Side-chain edits in a nanobody against an HPt domain-containing protein

The target was an HPt domain-containing protein from Bacteroidota.

Target sequence: MSKTEPEFNHLPIGENTGKICDMSYIKESFGEKNNLIIEIIDTFISQVSEELLTINDAVEKIDFKTIRSTAHKMKTSVSIMGISSIKPILVEMEITGESDSDIKKLSELNHKLNSLCSQAIAEITAEKQNFC

Starting nanobody, numbered sequentially along the chain: QVQLQESGGGLVQPGGSLTLSCAASGYAFDGYMMGWFRQAPGKENEGVAAIRRTDGSTTYADSVKGRFTISRDNAKDTVYLRMNSLKPEDTAIYYCASSYFDIFYAEFYAYWGQGTQVTVSS

The two are predicted to dock like this:
């Protein structure tokens, strides 16, 4: 019985283009299965967009529990897609939310998160065209 | 910490029914996509059914459509597979699995149960 890949903490290597996404893991793992790669991209965009809406609402309502749980879940998604720059933001939001004390800090982190996720989605959407 | 425990397998005659259960512990159940996979002797692991985390929509392998139903009870942290009109080719070890990523593909499932045997024979 094969198991899932043992590591979700894949760090991107050597992108010097200003890009924050590294598709090398997905390309190496799934090769020429273009329809599956398209589904992975579409699923990532859909999940991250939903999670952003959830965190945005939670920050507005000062709901630390939802901020923590959503940030925790997003870490897996961004690791799979090789988006190493977003993961530290999510870790910090999770830690800050655990203290239940600093909504101003969480709001600042959330602003960065939304900006980086928007860039990641744009990059992944452009990359998707290579598999159509 | 995270555990999935299947139950409900057994021996049944062709045309019979079984319901499998999978109890989850050690994590937040409602944040995970749940799926059932099966492996017959000498065969590769096959996806059977999945229920998506995001909207609760379901997906089935063509070989089981119309006969099997997946459902989840978030209050009990349990997923079910109701199997009707069972055939000998449904004989396999059935595994419950879960993932944060809403793709019904085994590589994205991080947690697996130990399996429960289903045997359909005349």
């Amino acid at each position: 019985m094969s198991k899932t890949e043992p590591e979700f903490n894949h760090l991107p290597i050597g992108e010097n283009t200003g890009k924050i996404c590294d598709m090398s893991y997905i390309k190496e793992s799934f090769g020429e299965k273009n329809n599956l790669i398209i589904e992975i991209i579409d699923t990532f965009i859909s999940q991250v967009s939903e999670e952003l809406l959830t965190i945005n609402d939670a920050v507005e309502k000062i709901d630390f529990k939802t901020i923590r749980s959503t940030a925790h879940k997003m870490k897996t998604s961004v690791s799979i897609m090789g988006i190493s720059s977003i993961k530290p933001i999510l870790v910090e939001m999770e830690i800050t939310g655990e203290s239940d004390s600093d909504i101003k800090k969480l709001s600042e982190l959330n602003h960065k998160l939304n900006s980086l996720c928007s860039q990641a989605i744009a990059e992944i959407t452009a990359e998707k065209q290579n598999f159509c | 910490q995270v555990q999935l425990q299947e139950s409900g397998g057994g021996l049944v005659q062709p045309g019979g029914s079984l319901t499998l259960s999978c109890a989850a512990s050690g994590y937040a159940f409602d944040g995970y996509m749940m799926g059932w996979f099966r492996q017959a002797p000498g065969k590769e692991n096959e996806g059977v059914a999945a229920i998506r985390r995001t909207d609760g929509s379901t997906t089935y392998a063509d070989s089981v459509k119309g006969r099997f139903t997946i459902s989840r009870d978030n209050a009990k942290d349990t997923v079910y597979l109701r199997m009707n009109s069972l055939k000998p080719e449904d004989t396999a070890i059935y595994y419950c699995a879960s993932s944060y990523f809403d793709i019904f593909y085994a590589e994205f499932y991080a947690y697996w149960g130990q399996g429960t045997q289903v045997t359909v024979s005349s």

All structures and outcomes here were predicted by modelling, and none was checked by experiment.

1. F101V weakened predicted binding relative to the starting design. In the nanobody's CDR3, F101 had rested against the target's I40, T43, F44 and I80, a largely nonpolar patch. The variant could not be placed reliably, and valine was probably too short to cover that surface.

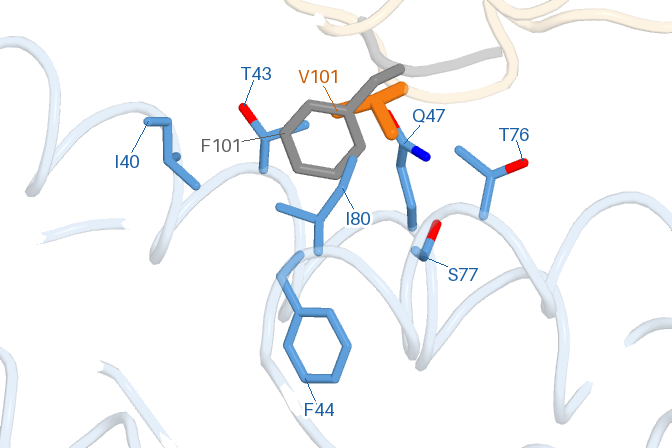
F101V beside target I40, F44 and I80, with the old side chain in gray, the new one in orange and target residues in blue. The close-ups each come from a single predicted structure, whose polar contacts are dashed; the description keeps to bonds found in a majority of the models.

2. With F101G, computed binding went down sharply. Glycine left no side chain to meet the same patch, and no dependable pose emerged. It may also have made the loop more flexible.

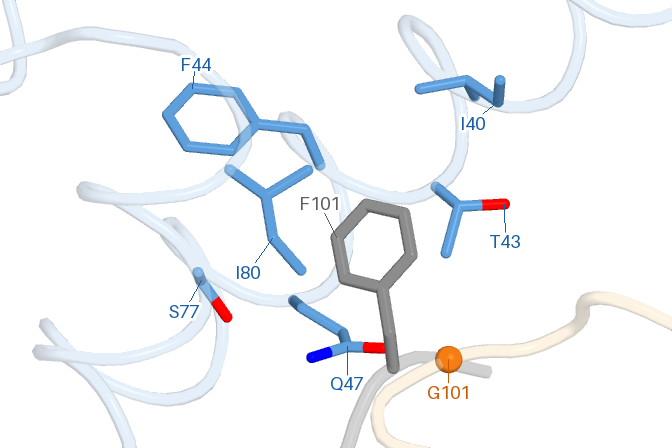
F101G, laid onto the earlier design's pose, near target I40, F44 and I80.

3. F108Y was far inferior by the score. F108, also in CDR3, had lain against target F30, I40 and I80. The variant's placement was uncertain, but these greasy neighbors plausibly offered the added hydroxyl neither room nor a hydrogen-bond partner.

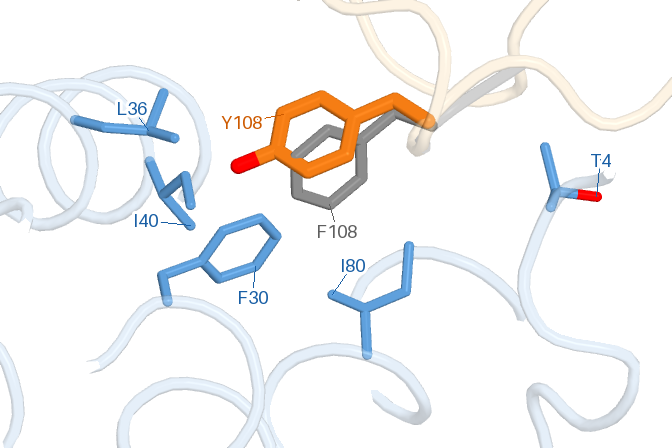
F108Y, laid onto the earlier design's pose, near target F30, I40 and I80.

4. R53S strengthened predicted binding and became the running best. In CDR2, R53 had formed a salt bridge with target E50 but also sat near the like charge of target K73. Serine made no lasting contact, and the nanobody shifted: its Y27 met target H72, while its Y32 touched target Q47 and hydrogen-bonded to E51. Relief of repulsion, or the new seating, may have outweighed the lost salt bridge.

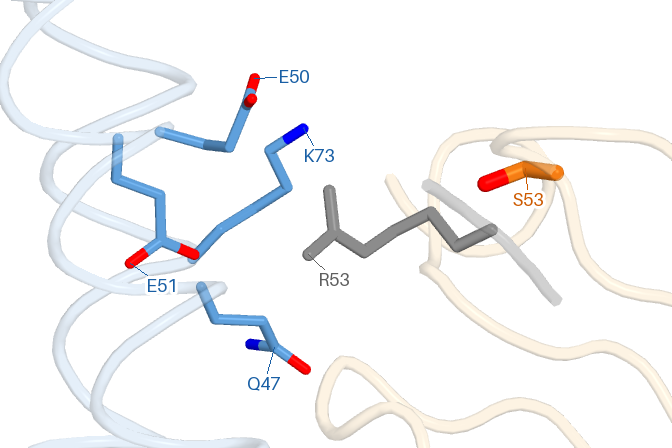
R53S near target E50, E51 and K73.

5. Predicted binding was much weaker after Y32K. This CDR1 tyrosine had leaned on target Q47 and E51, with a hydrogen bond to the latter. Lysine might have been expected to suit the nearby glutamate, yet the model found no trustworthy pose, leaving the cause unclear.

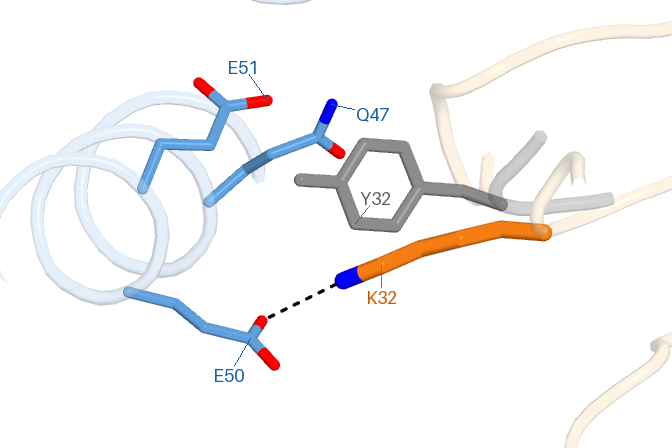
Y32K near target Q47, E50 and E51.

6. Y105K brought a large drop in computed binding, with no well-defined pose. The CDR3 tyrosine had covered target L36, and a flexible, charged side chain was probably a poor substitute for a ring beside that leucine.

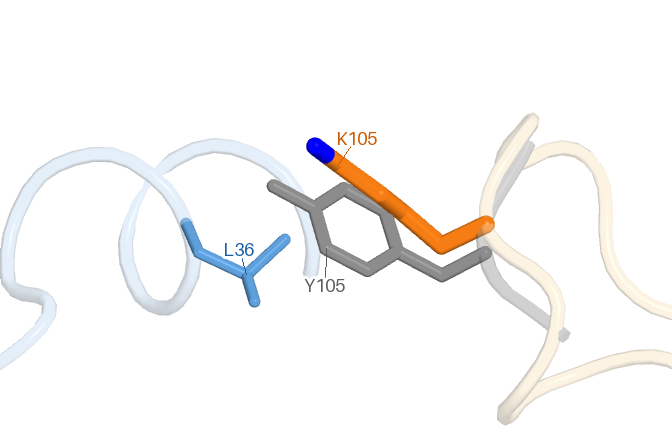
Y105K beside target L36.

7. D30Y, in CDR1, was inferior to the running best by the score. Both side chains only grazed target K73, and the nanobody's F108 gained contact with target I26. Losing a negative charge near the lysine may have mattered, but the contacts gave no clear explanation.

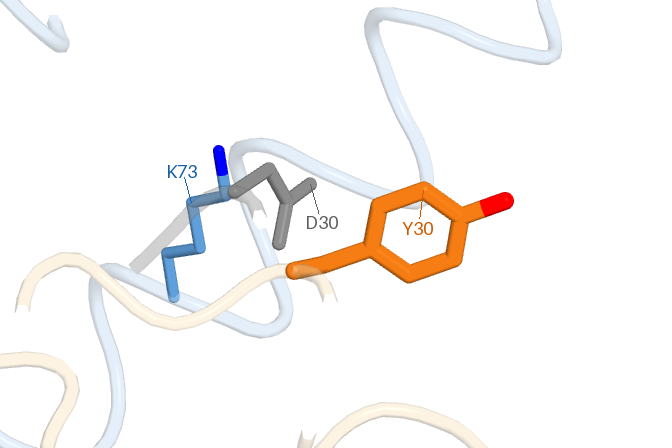
D30Y near target K73.

8. F108Y, now made in the design carrying R53S, again left predicted binding far weaker. Phenylalanine had still been seated against target F30, I40 and I80, and the tyrosine variant again lacked a reliable pose. The repetition supported the idea that this site disfavored a polar group.

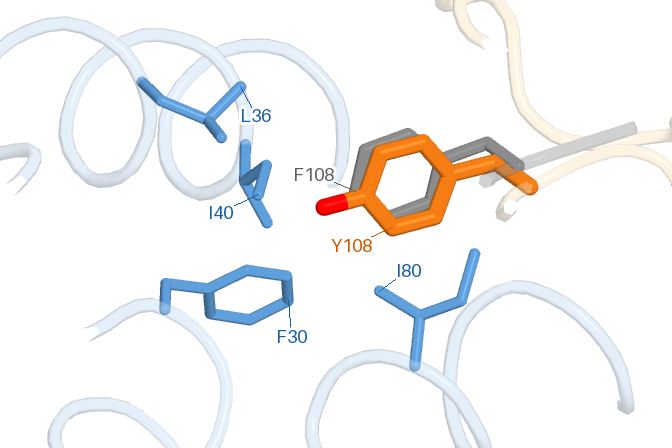
F108Y among target F30, L36, I40 and I80.

9. Y27F and D102G together sent computed binding steeply down. Y27 in CDR1 had touched target S69 and H72, while D102 in CDR3 had made a backbone hydrogen bond to target Q47. The variant could not be positioned with confidence. Either the missing hydroxyl or a loop loosened by glycine could have contributed, and the pairing did not separate them.

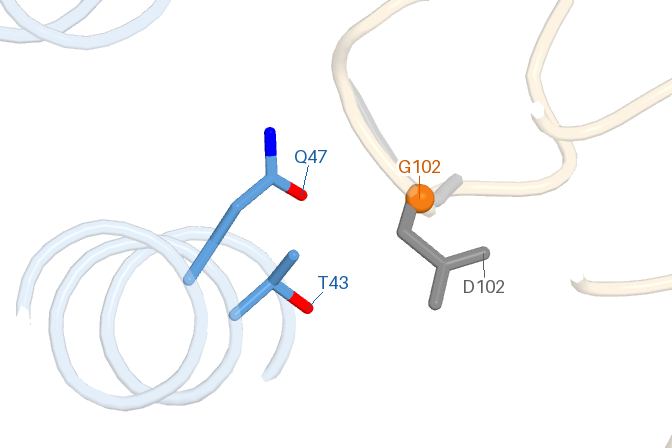
D102G near target T43 and Q47.

10. A106K with A110P was superior by the score, and both CDR3 edits joined the running best. Neither alanine had held a steady contact, nor did the new lysine, and the proline only brushed target T76. Elsewhere, the nanobody's Y105 reached target F30 and its F108 reached target I26. A better-shaped loop was a possible explanation, though neither edit could be credited alone.

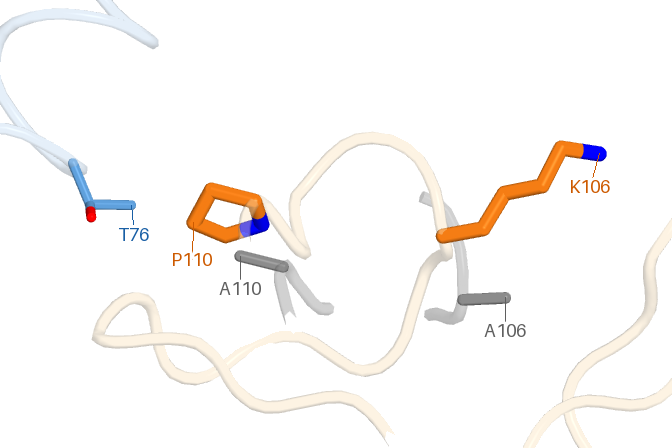
A110P and A106K, shown with target T76.

11. Y100R made predicted binding much weaker. Y100 in CDR3 had lain against target H72 and K73 and made a backbone hydrogen bond to Q47. No convincing pose was found with arginine, which probably fared badly because it replaced a flat ring with a positive charge beside the target's lysine.

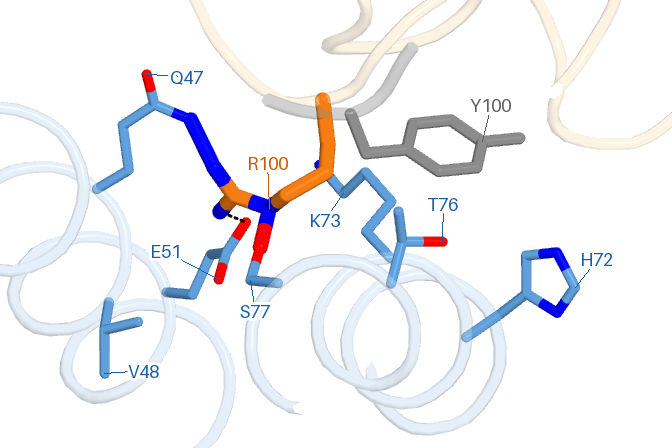
Y100R near target Q47, H72 and K73.

12. Y32N left computed binding essentially unchanged and was not kept. Asparagine gave up the tyrosine's packing against target Q47 and E51, along with the hydrogen bond. Those contacts therefore seemed dispensable, suggesting that the earlier drop with Y32K reflected something about lysine itself.

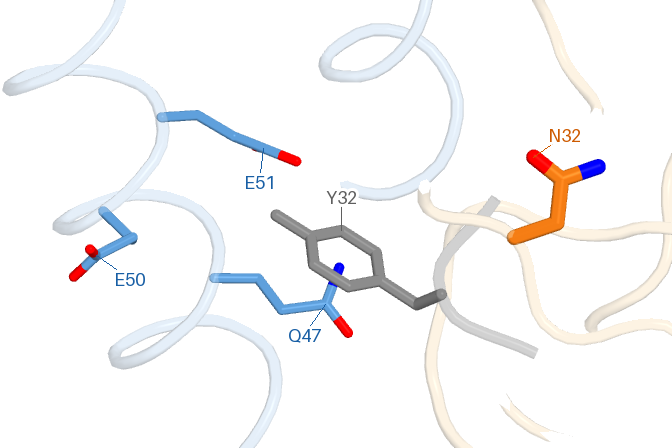
Y32N near target Q47, E50 and E51.

13. The pair Y27M and F101I was far inferior by the score. Methionine lost the tyrosine's contacts with target S69 and H72. Isoleucine kept target S77 and I80 but no longer reached I40, T43 or F44. The pose moved, and the nanobody's I103 parted from target E39. The reduced coverage fitted the earlier results at position 101, although Y27M may have shared responsibility.

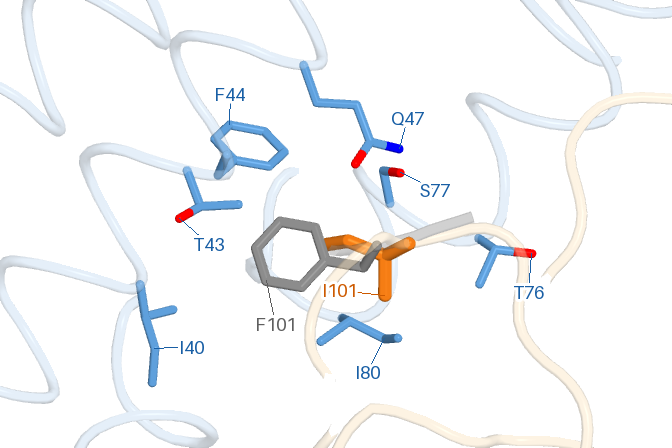
F101I near target I40, T43, F44, S77 and I80.

14. Computed binding went down heavily with F108I. Isoleucine retained target F30 and I80 but lost I26 and I40, and a new contact between the nanobody's E107 and target S29 did not compensate. Being nonpolar was evidently not enough here, so shape probably mattered too.

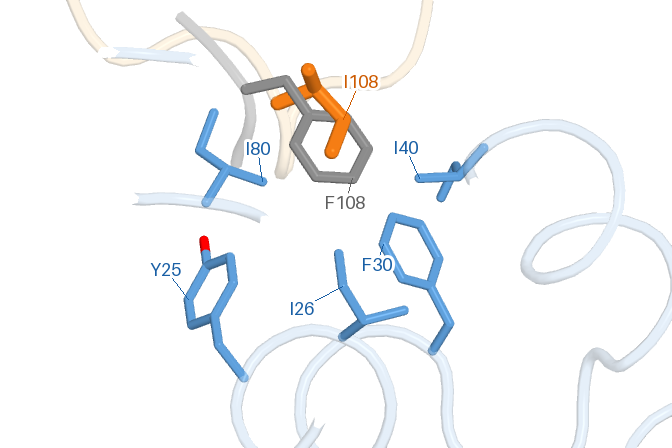
F108I among target I26, F30, I40 and I80.

15. I103L gave stronger predicted binding and was carried into the running best. Before and after the edit, this CDR3 residue lay against target E39, I40 and T43. The unchanged contacts did not explain the gain, though leucine, which branches farther from the backbone, may have fitted more comfortably.

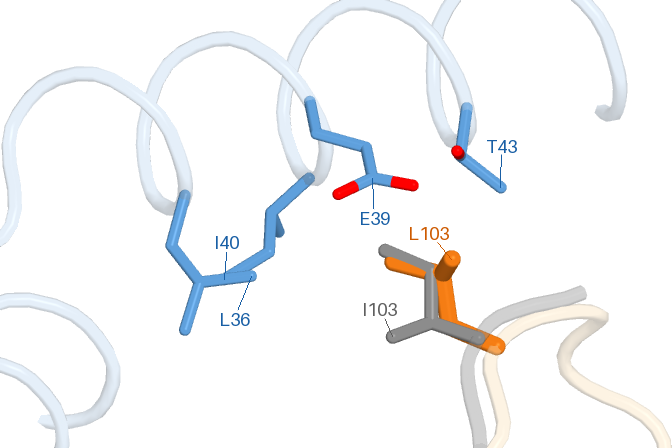
I103L beside target E39, I40 and T43.

16. F108L was about level by the score, so phenylalanine stayed. Leucine lost target I26 but kept F30, I80 and, unlike isoleucine, I40. The nanobody's Y100 and P110 also settled against target T76, and its Y105 hydrogen-bonded to target E39. A ring thus appeared unnecessary if a nonpolar side chain could span the site.

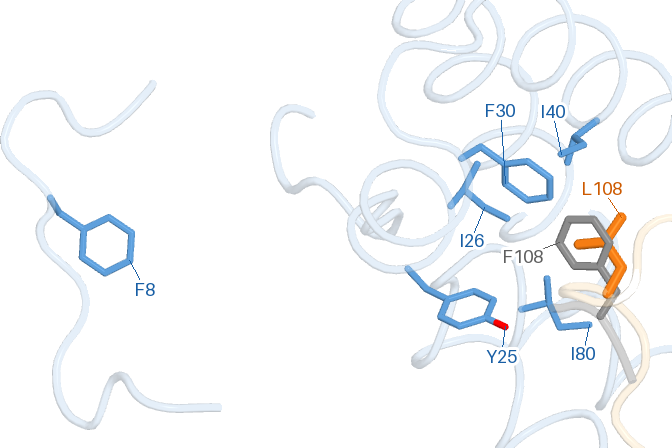
F108L among target I26, F30, I40 and I80.

The best design overall was variant 15, carrying R53S, A106K, A110P and I103L. It was far superior to the start by the score, and its interface was modelled with moderate confidence.

Final sequence: QVQLQESGGGLVQPGGSLTLSCAASGYAFDGYMMGWFRQAPGKENEGVAAIRSTDGSTTYADSVKGRFTISRDNAKDTVYLRMNSLKPEDTAIYYCASSYFDLFYKEFYPYWGQGTQVTVSS

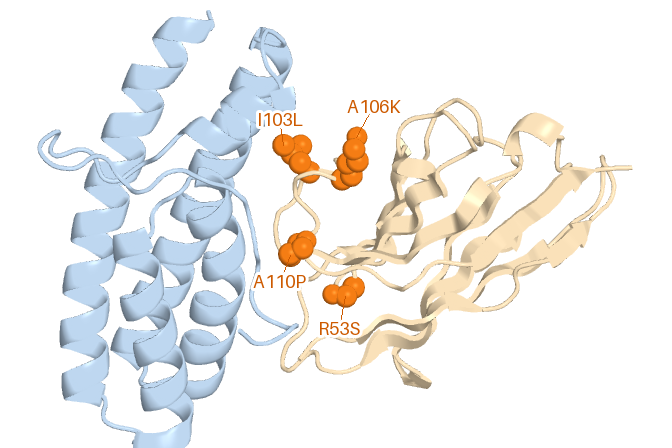
The final complex, with the target in pale blue, the nanobody in pale orange and side chains that differ from the start as orange spheres.

The predictions favored a binder that used CDR3 to cover nonpolar surface on the target's helices. They preferred phenylalanine at binder position 101, against target T43, F44, S77 and I80; phenylalanine or leucine at 108, against target F30, I40 and I80; and leucine at 103, against target E39, I40 and T43. Tyrosine suited position 100, beside target H72 and K73, and position 105, over target L36. Backbone hydrogen bonds linked binder Y100 and D102 to target Q47, and binder E107 to target Y25. Binder P110, favored together with K106, finally rested on target P6 and F8.

The predictions disfavored smaller side chains at binder position 101, tyrosine or isoleucine at 108, tyrosine at 30, and lysine at 32 or 105. Near the target's K73 they argued against arginine, preferring tyrosine at binder position 100 and serine at 53, even at the cost of a salt bridge.